Side-chain swaps in an antibody Fv against a death-on-curing family toxin

The target is a type II toxin-antitoxin system death-on-curing family toxin from Actinomycetes.

Target sequence: MVDYLDREDALTAVEAVLGRPPEIRDHGVLEAALHRPQAQWYGQDIYPDLDTKAAALLLALVGNGPLVEGSKRMGWIATRLFYVLNGRDLRMPHDEVRSLVTRIAAGEEDDVAVVAATLRRYVDAV

Starting Fv, with VH and VL each numbered sequentially: VH: QVQLKQSGAELMKPGASVKISCKATGYTYKFYRMEWVKQRPGHGLEWIGEIFTRTGRTNYNEKFKGKATLTADTSSNTAYMQLSSLTSEDSAVYYCARRDFIFPPFGPPKINFFWGQGTSVTVSS VL: DIQLTQSPASLSASVGETVTITCRASGNIYDDLAWYQQKQGKSPQLLVYNADKLEDGVPSRFSGSGSGTQYSLKINSLQPEDFGNYYCQHLYNGSATFGGGTKLELK

Here is the predicted structure of the unmutated complex.
Amino acid sequence: MVDYLDREDALTAVEAVLGRPPEIRDHGVLEAALHRPQAQWYGQDIYPDLDTKAAALLLALVGNGPLVEGSKRMGWIATRLFYVLNGRDLRMPHDEVRSLVTRIAAGEEDDVAVVAATLRRYVDAV
Amino acid sequence: QVQLKQSGAELMKPGASVKISCKATGYTYKFYRMEWVKQRPGHGLEWIGEIFTRTGRTNYNEKFKGKATLTADTSSNTAYMQLSSLTSEDSAVYYCARRDFIFPPFGPPKINFFWGQGTSVTVSS
Amino acid sequence: DIQLTQSPASLSASVGETVTITCRASGNIYDDLAWYQQKQGKSPQLLVYNADKLEDGVPSRFSGSGSGTQYSLKINSLQPEDFGNYYCQHLYNGSATFGGGTKLELK
């Protein structure tokens, strides 16, 4: 069974990093992004594994920008939290994280399968 | 300011079970792991296992599987460790330790660590 | 799983000396390493986290360094209160271990 983030989870995790509550630009965009990993079609998950669910979450949070500022940071924090809730650990080099989230924010990366493959390389790296 | 308060010392007979509590007071962040650590007199620190209280997921040192059972009650901010089938080798001080799981952003994270005061368990025949 | 080899097991030093304790991991632990001081009869106290971040209230004579599999705790200009036991610990999702400890004694 997969554990998913709700709004309180995402905002609490971001606040812990920022030291203050984030300012939300669009509450509907935030809710839709957090729900996207659970999306189903005819009772089947659109995102069938943990990595594609994580990619969908990251793409939605970073790409749609639900905060006034810090949506790239929130997107990454929430994606790490999603893996931790599900017993995994995502560890990616800082320069690769920055490159990935910047491309997503600019609309230059929007492919769930490509993002999932990138994330998969760094899950539970020991 | 978070403090961890553990339950008091226990004098136990071989074969019995004991349950140690660890209660957090003060401001509470919900994404944390509660770790449990054993220290026998004159020995180093030995990791028993952890519980991630948001989900209830546990991980155990293989040595302690079947010996220790970790649980948590998030409504009371209390974690528990049960030790079963006690022997003299279980006589030790047991610590709870909490690491708030603050996810690394693009820059360095802030980490909060807290330790309980320890609970002495003595098993005598 | 990851094993930590801490050295030396014991160390004698004088007040004012600089000492270094090392911790070697059997695999990459991505800077998830903490250093603790433990005085007799007390809980361990955090000195350093994330390999090189000094905990609030810890004197600046303590410093951590390292990456990958090799980590060190350095104590500049030892003070009388610095004698005691030191442990490294890695904290990884799903498991954690402690080093064997270092007893730092007054020469």

All structures and effects on binding are computed rather than measured.

Mutant 1. VH R54Q presumably makes the binder far inferior to the incumbent, the best design so far and at this point the starting Fv. In the incumbent, VH Arg54 of CDR-H2 forms a salt bridge with target Asp9 and lies against target Leu85. The mutant cannot be placed reliably on the target, so its contacts are unknown. Glutamine is shorter and neutral, and losing the charge pair is a likely cause.

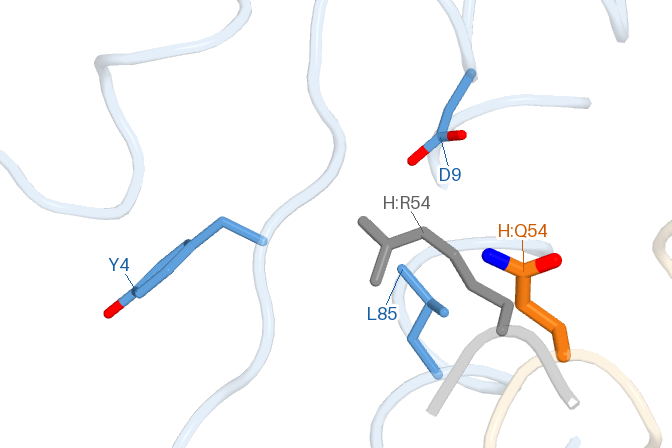
VH R54Q near target Tyr4, Asp9 and Leu85, with the old side chain gray, the new one orange and target residues blue. In every panel, a dashed line is a polar contact in that particular model; the discussion ignores those that don't recur across predictions.

Mutant 2. The sequence containing VH R54L is predicted to bind much more loosely than the incumbent, again without a dependable model of the complex. Leucine could in principle keep the nonpolar contact with target Leu85, but it offers nothing to Asp9. Since neither a polar nor a hydrophobic neutral residue substitutes, the charge and reach of arginine probably matter here.

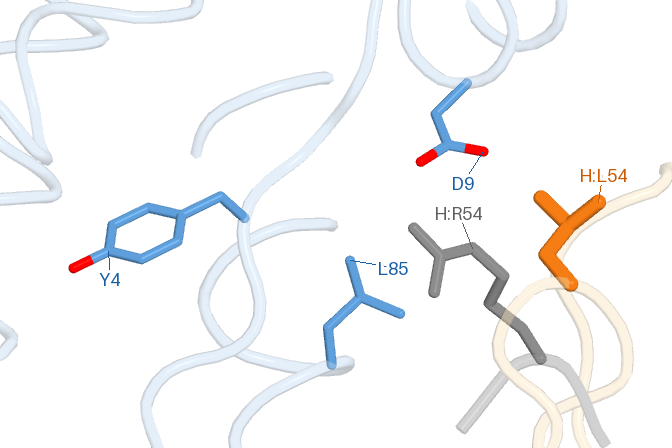
VH R54L beside target Tyr4, Asp9 and Leu85.

Mutant 3. In silico, VH R57K and I102S with VL N93R should sharply lower affinity. In the incumbent, VH Arg57 pairs with target Asp3, hydrogen-bonds to the Leu85 backbone and rests on Asn86. VH Ile102 only grazes target Val17, as VL Asn93 does target Asp124. Lysine keeps the charge of arginine but not its forked hydrogen-bonding group, which may matter. The mutant's placement is uncertain, however, and no single swap can be blamed.

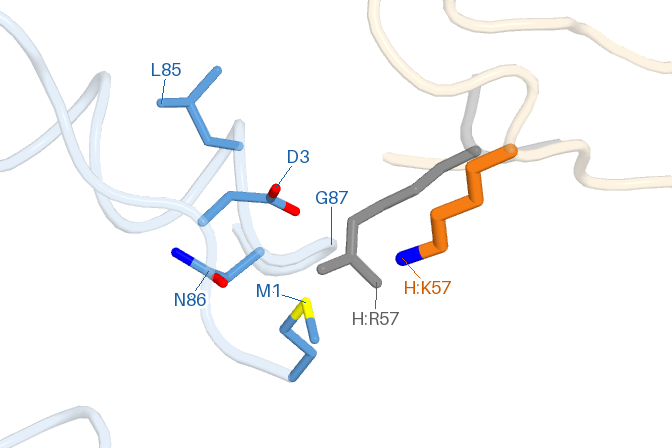
VH R57K laid onto the incumbent's pose, near target Asp3, Leu85 and Asn86.

Mutant 4. VH R54F and F103M with VL Y30R presumably leave the binder well below the incumbent, and no trustworthy complex emerges. The swaps remove the salt bridge to target Asp9, the CDR-H3 ring that covers target Arg80, Leu81 and Val84, and the CDR-L1 ring against target Val126. Given mutants 1 and 2, losing VH Arg54 could be enough, so little is learned about the other positions.

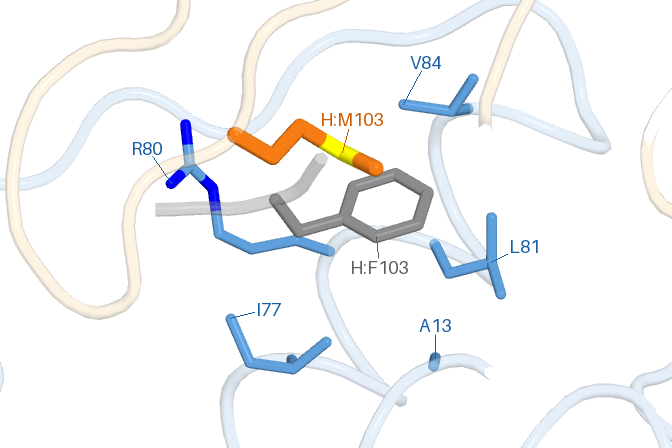
VH F103M among target Arg80, Leu81 and Val84.

Mutant 5. The sequence containing VH F31E with VL Y30N and D32E is expected to bind far more weakly, and its binding mode is unresolved. In the incumbent, VH Phe31 of CDR-H1 sits on target Asp9, Thr12, Ala13 and Leu81. Glutamate there would put a negative charge on a largely nonpolar patch beside an aspartate, a plausible penalty. The VL swaps may also contribute, since they remove the ring touching target Val126 and lengthen the acid paired with target Arg91.

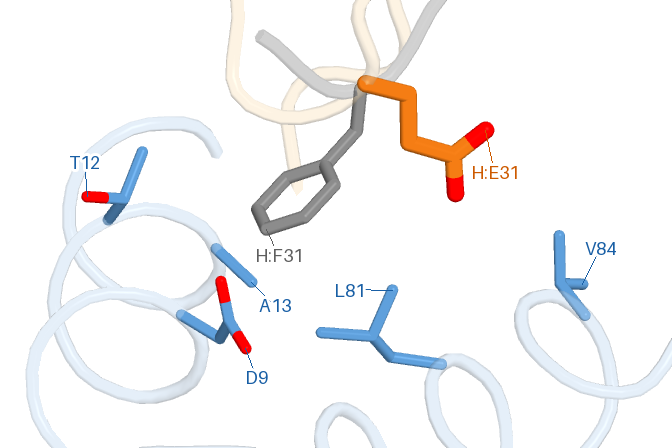
VH F31E laid onto the incumbent's pose, near target Asp9, Thr12, Ala13 and Leu81.

Mutant 6. In silico, VL D32A should greatly reduce affinity. VL Asp32 of CDR-L1 forms a salt bridge with target Arg91 but also lies near the like charge of target Asp89. Alanine can make neither interaction, and the mutant has no well-defined position on the target. The salt bridge thus seems to be worth more than relief of the repulsion.

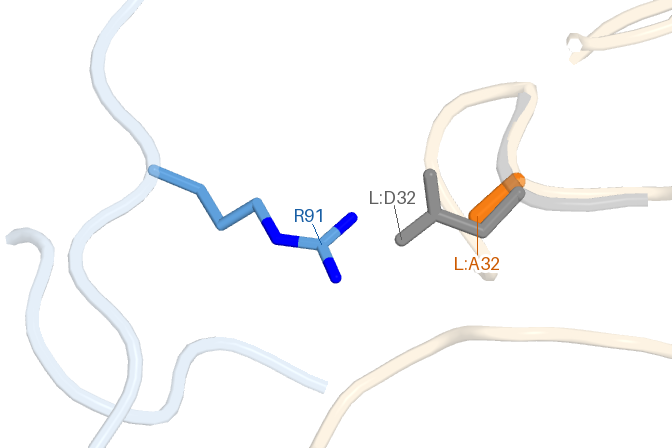
VL D32A laid onto the incumbent's pose, beside target Arg91.

Mutant 7. VH K30R with VL N28T and N93P presumably makes a much poorer binder than the incumbent. VH Lys30 of CDR-H1 forms salt bridges with target Glu8 and Asp9, and arginine preserves its charge. VL Asn28 has no lasting target contact, and VL Asn93 has only a marginal one with target Asp124. These contacts do not explain the loss, and the mutant cannot be modelled in place with any certainty. Proline might distort CDR-L3, but that swap is not isolated.

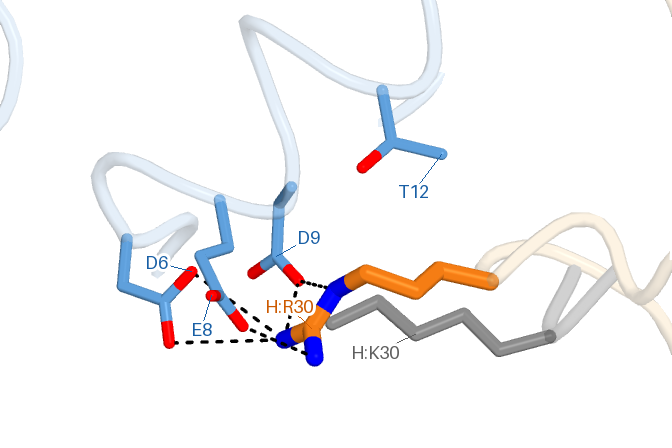
VH K30R near target Asp6, Glu8 and Asp9.

Mutant 8. The sequence containing VH F52L is predicted to bind more tightly and becomes the incumbent. Both the old phenylalanine and the new leucine of CDR-H2 rest on target Val84 and Leu85, so the partners alone do not explain the gain. A smaller, branched side chain may fit these aliphatic residues more closely than a flat ring does.

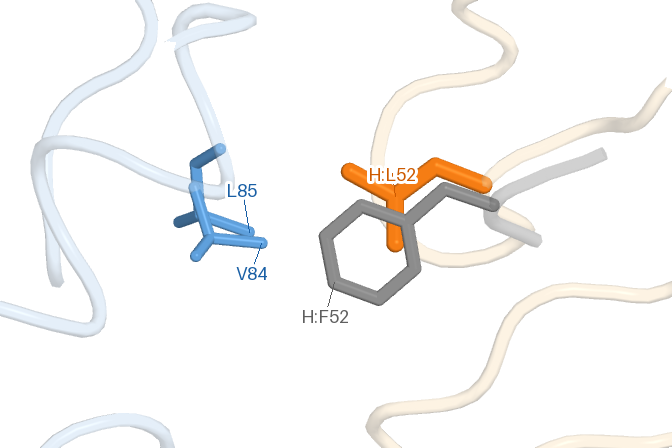
VH F52L against target Val84 and Leu85.

Mutant 9. In silico, VH L52E, F101V and F106W should lower affinity substantially, and they yield no credible bound arrangement. In the incumbent, VH Leu52 and Phe101 together cover target Leu81, Val84 and Leu85, while VH Phe106 lies on target His94, Val97 and Arg98. Burying glutamate against valine and leucine is probably costly. The smaller residue at VH 101 and the bulkier ring at VH 106 cannot be judged separately.

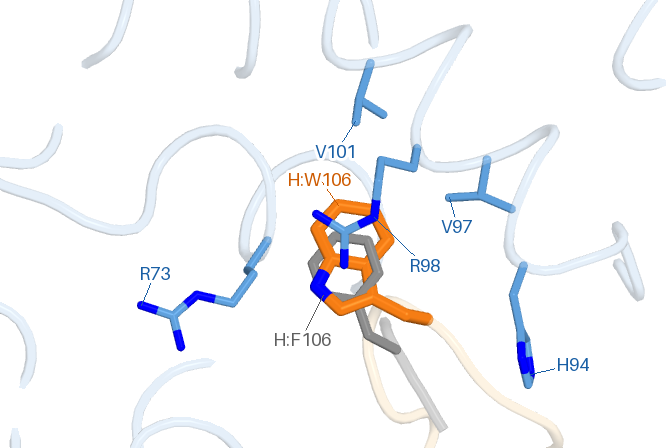
VH F106W near target His94, Val97 and Arg98.

Mutant 10. VH T55N and P104D with VL N93L presumably put the binder on par with the incumbent, which is retained. VH Thr55 simply touches target Asp3 and Leu85, whereas asparagine hydrogen-bonds to Asp3 and the Leu85 backbone. VH Pro104 skims target Val17 and Arg80, whereas aspartate rests on Val17 and forms a salt bridge with Arg73. VL Leu93 keeps contact with target Val126 and adds Asp89, but gives up asparagine's hydrogen bond to the Ala125 backbone. Elsewhere, VH Phe31 trades target Thr12 and Ala13 for Leu5 and Leu85. The gains and losses may cancel.

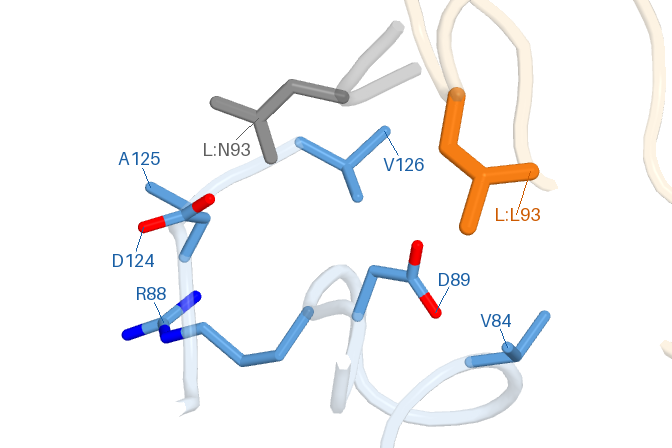
VL N93L near target Asp89, Ala125 and Val126.

Mutant 11. The sequence containing VH K30R, T55N and P104D is expected to bind about as tightly as the incumbent and is not carried forward. VH Arg30 pairs with target Asp6 and Asp9, where lysine pairs with Glu8 and Asp9. VH Asn55 and Asp104 repeat their polar contacts from mutant 10. VH Arg54 gains a salt bridge with target Asp6 but loses a hydrogen bond to the Tyr4 backbone. Arginine is evidently tolerated at VH 30 in this setting, which casts suspicion on the VL swaps of mutant 7.

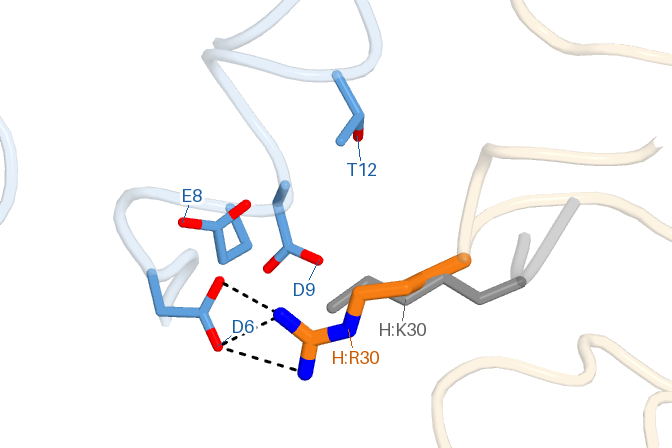
VH K30R alongside target Asp6, Glu8 and Asp9.

Mutant 12. In silico, VH K30E, F101T and I102Y should cause a large drop in affinity, with no convincing complex. K30E reverses the charge facing target Glu8 and Asp9, probably turning attraction into repulsion. F101T puts a small polar residue where a ring meets target Leu81 and Val84, and I102Y adds bulk beside target Ala16. Charge reversal is the most obvious suspect, although it is not tested alone.

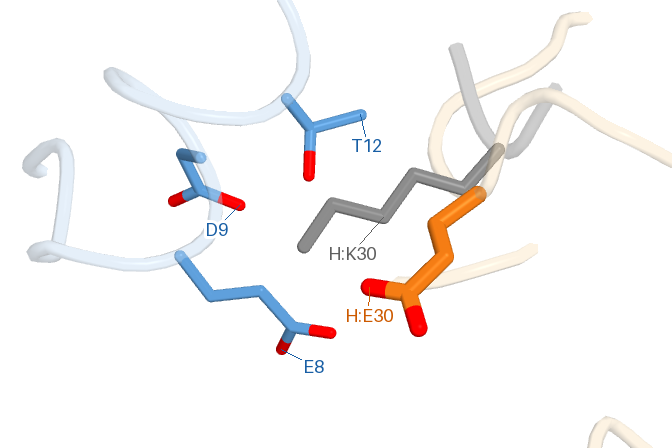
VH K30E laid onto the incumbent's pose, near target Glu8, Asp9 and Thr12.

Mutant 13. VH Y29L and R54K with VL Y30R presumably leave the binder far behind the incumbent, and the mutant's orientation is unresolved. In the incumbent, VH Tyr29 lies on target Thr12 and Ala16, and VL Tyr30 just brushes target Arg91 and Asp124. VH Arg54 engages target Asp9, Leu85 and the Tyr4 backbone. Lysine may be unable to serve both polar partners at once. Losing the VH Tyr29 ring or adding a positive charge near target Arg91 could also be responsible.

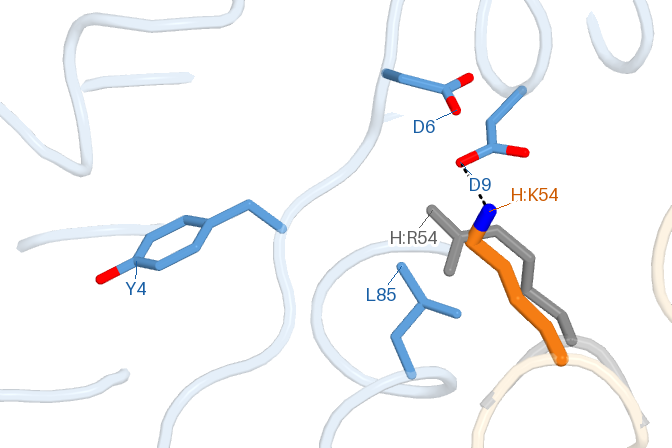
VH R54K near target Tyr4, Asp9 and Leu85.

Mutant 14. The sequence containing VH K30R, F101L and P104D is predicted to bind more tightly, and all three swaps pass into the incumbent. VH Arg30 again pairs with target Asp6 and Asp9, and VH Asp104 with target Arg73. VH Leu101 makes only glancing contact with target Val84, where phenylalanine covers Leu81 and Val84. The Fv shifts on the target, bringing VH Tyr27 to Ala16, VH Tyr29 to Ala13 and VH Phe31 to Leu5, while VH Leu52 leaves Val84. Mutant 11 shares both charged swaps without a gain, so the smaller residue at VH 101 may allow a better seating. That mutant also carries T55N, however, so F101L is not isolated.

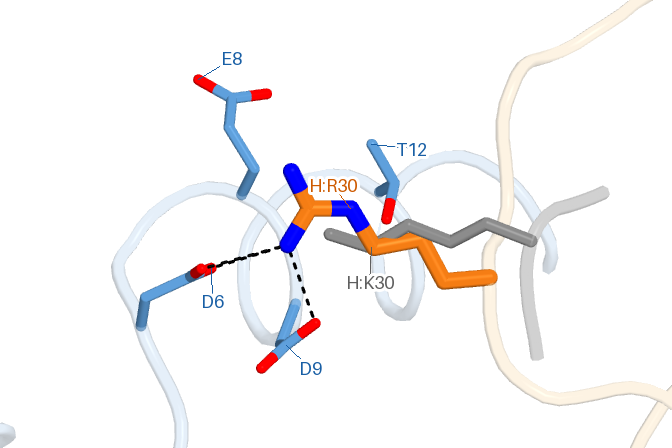
VH K30R facing target Asp6, Glu8 and Asp9.

Mutant 15. In silico, VH R33L and T55N with VL N93L should raise affinity, and this mutant becomes the incumbent. VH Asn55 keeps threonine's contact with target Leu85 and adds hydrogen bonds to its backbone and to Asp3. VL Leu93 lies against target Asp89 and Val126, where asparagine scarcely reaches Asp89. Neither arginine nor leucine at VH 33 contacts the target steadily, so any effect there is probably indirect, perhaps on neighboring loops. VH Leu52 settles back onto target Val84 and Leu85, while VH Tyr27 leaves target Ala16. T55N and N93L also occur in mutant 10 without a gain, so any benefit from them seems to depend on context.

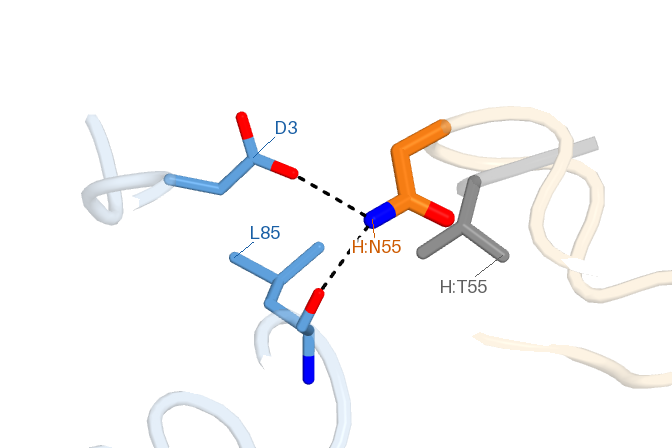
VH T55N beside target Asp3 and Leu85.

Mutant 16. VH I102E and F106Y with VL L93I presumably leave the binder level with the incumbent, and they are not kept. VH Glu102 rests on target Ala16, which isoleucine only grazes. VH Tyr106 keeps target Arg73 and Arg98 but lacks phenylalanine's contacts with Lys72 and Val101. VL Ile93 keeps target Val126 but not Asp89, and VL Tyr92 loses its hydrogen bond to Asp89. These positions appear to allow some variation, though opposing effects could be hidden.

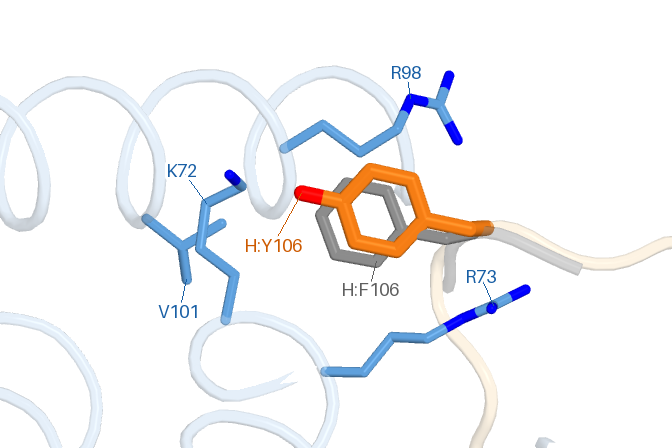
VH F106Y near target Lys72, Arg73, Arg98 and Val101.

The best design is mutant 15, which carries VH K30R, R33L, F52L, T55N, F101L and P104D with VL N93L. It is predicted to bind far better than the starting Fv, and its interface is modelled with confidence.

Final Fv: VH: QVQLKQSGAELMKPGASVKISCKATGYTYRFYLMEWVKQRPGHGLEWIGEILTRNGRTNYNEKFKGKATLTADTSSNTAYMQLSSLTSEDSAVYYCARRDLIFDPFGPPKINFFWGQGTSVTVSS VL: DIQLTQSPASLSASVGETVTITCRASGNIYDDLAWYQQKQGKSPQLLVYNADKLEDGVPSRFSGSGSGTQYSLKINSLQPEDFGNYYCQHLYLGSATFGGGTKLELK

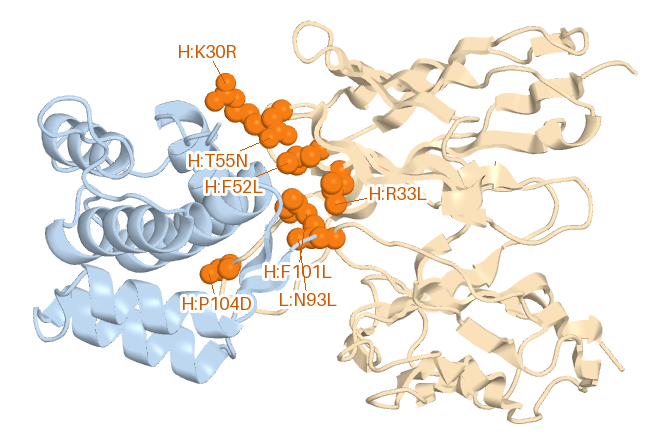
The final complex, with the target pale blue, the binder pale orange and side chains that differ from the start as orange spheres.

The predictions favor a binder that covers the target's nonpolar patch and matches the charges around it. The clearest support, from single swaps, is for arginine at VH 54 facing target Asp9, aspartate at VL 32 facing target Arg91, and leucine over phenylalanine at VH 52 against target Val84 and Leu85. Large losses are predicted when either charged residue is made neutral.

Other preferences rest on combined swaps and the final model. VH Phe31 and Phe103 supply nonpolar rings over target Leu81 and its neighbors, and VH Tyr29 lies along target Thr12, Ala13 and Ala16. VH Pro105 and an aromatic residue at VH 106 meet the surface around target Arg98, while VL Tyr92 and an aliphatic residue at VL 93 meet target Val126. Lysine or arginine at VH 30 suits the target's acidic cluster, asparagine at VH 55 suits target Asp3 and the Leu85 backbone, and aspartate at VH 104 suits target Arg73. The predictions argue, less firmly, against acids at VH 30, 31 or 52, where they would face like charges or nonpolar surface. They also favor judging swaps in context, because new salt bridges and hydrogen bonds do not always bring a computed gain.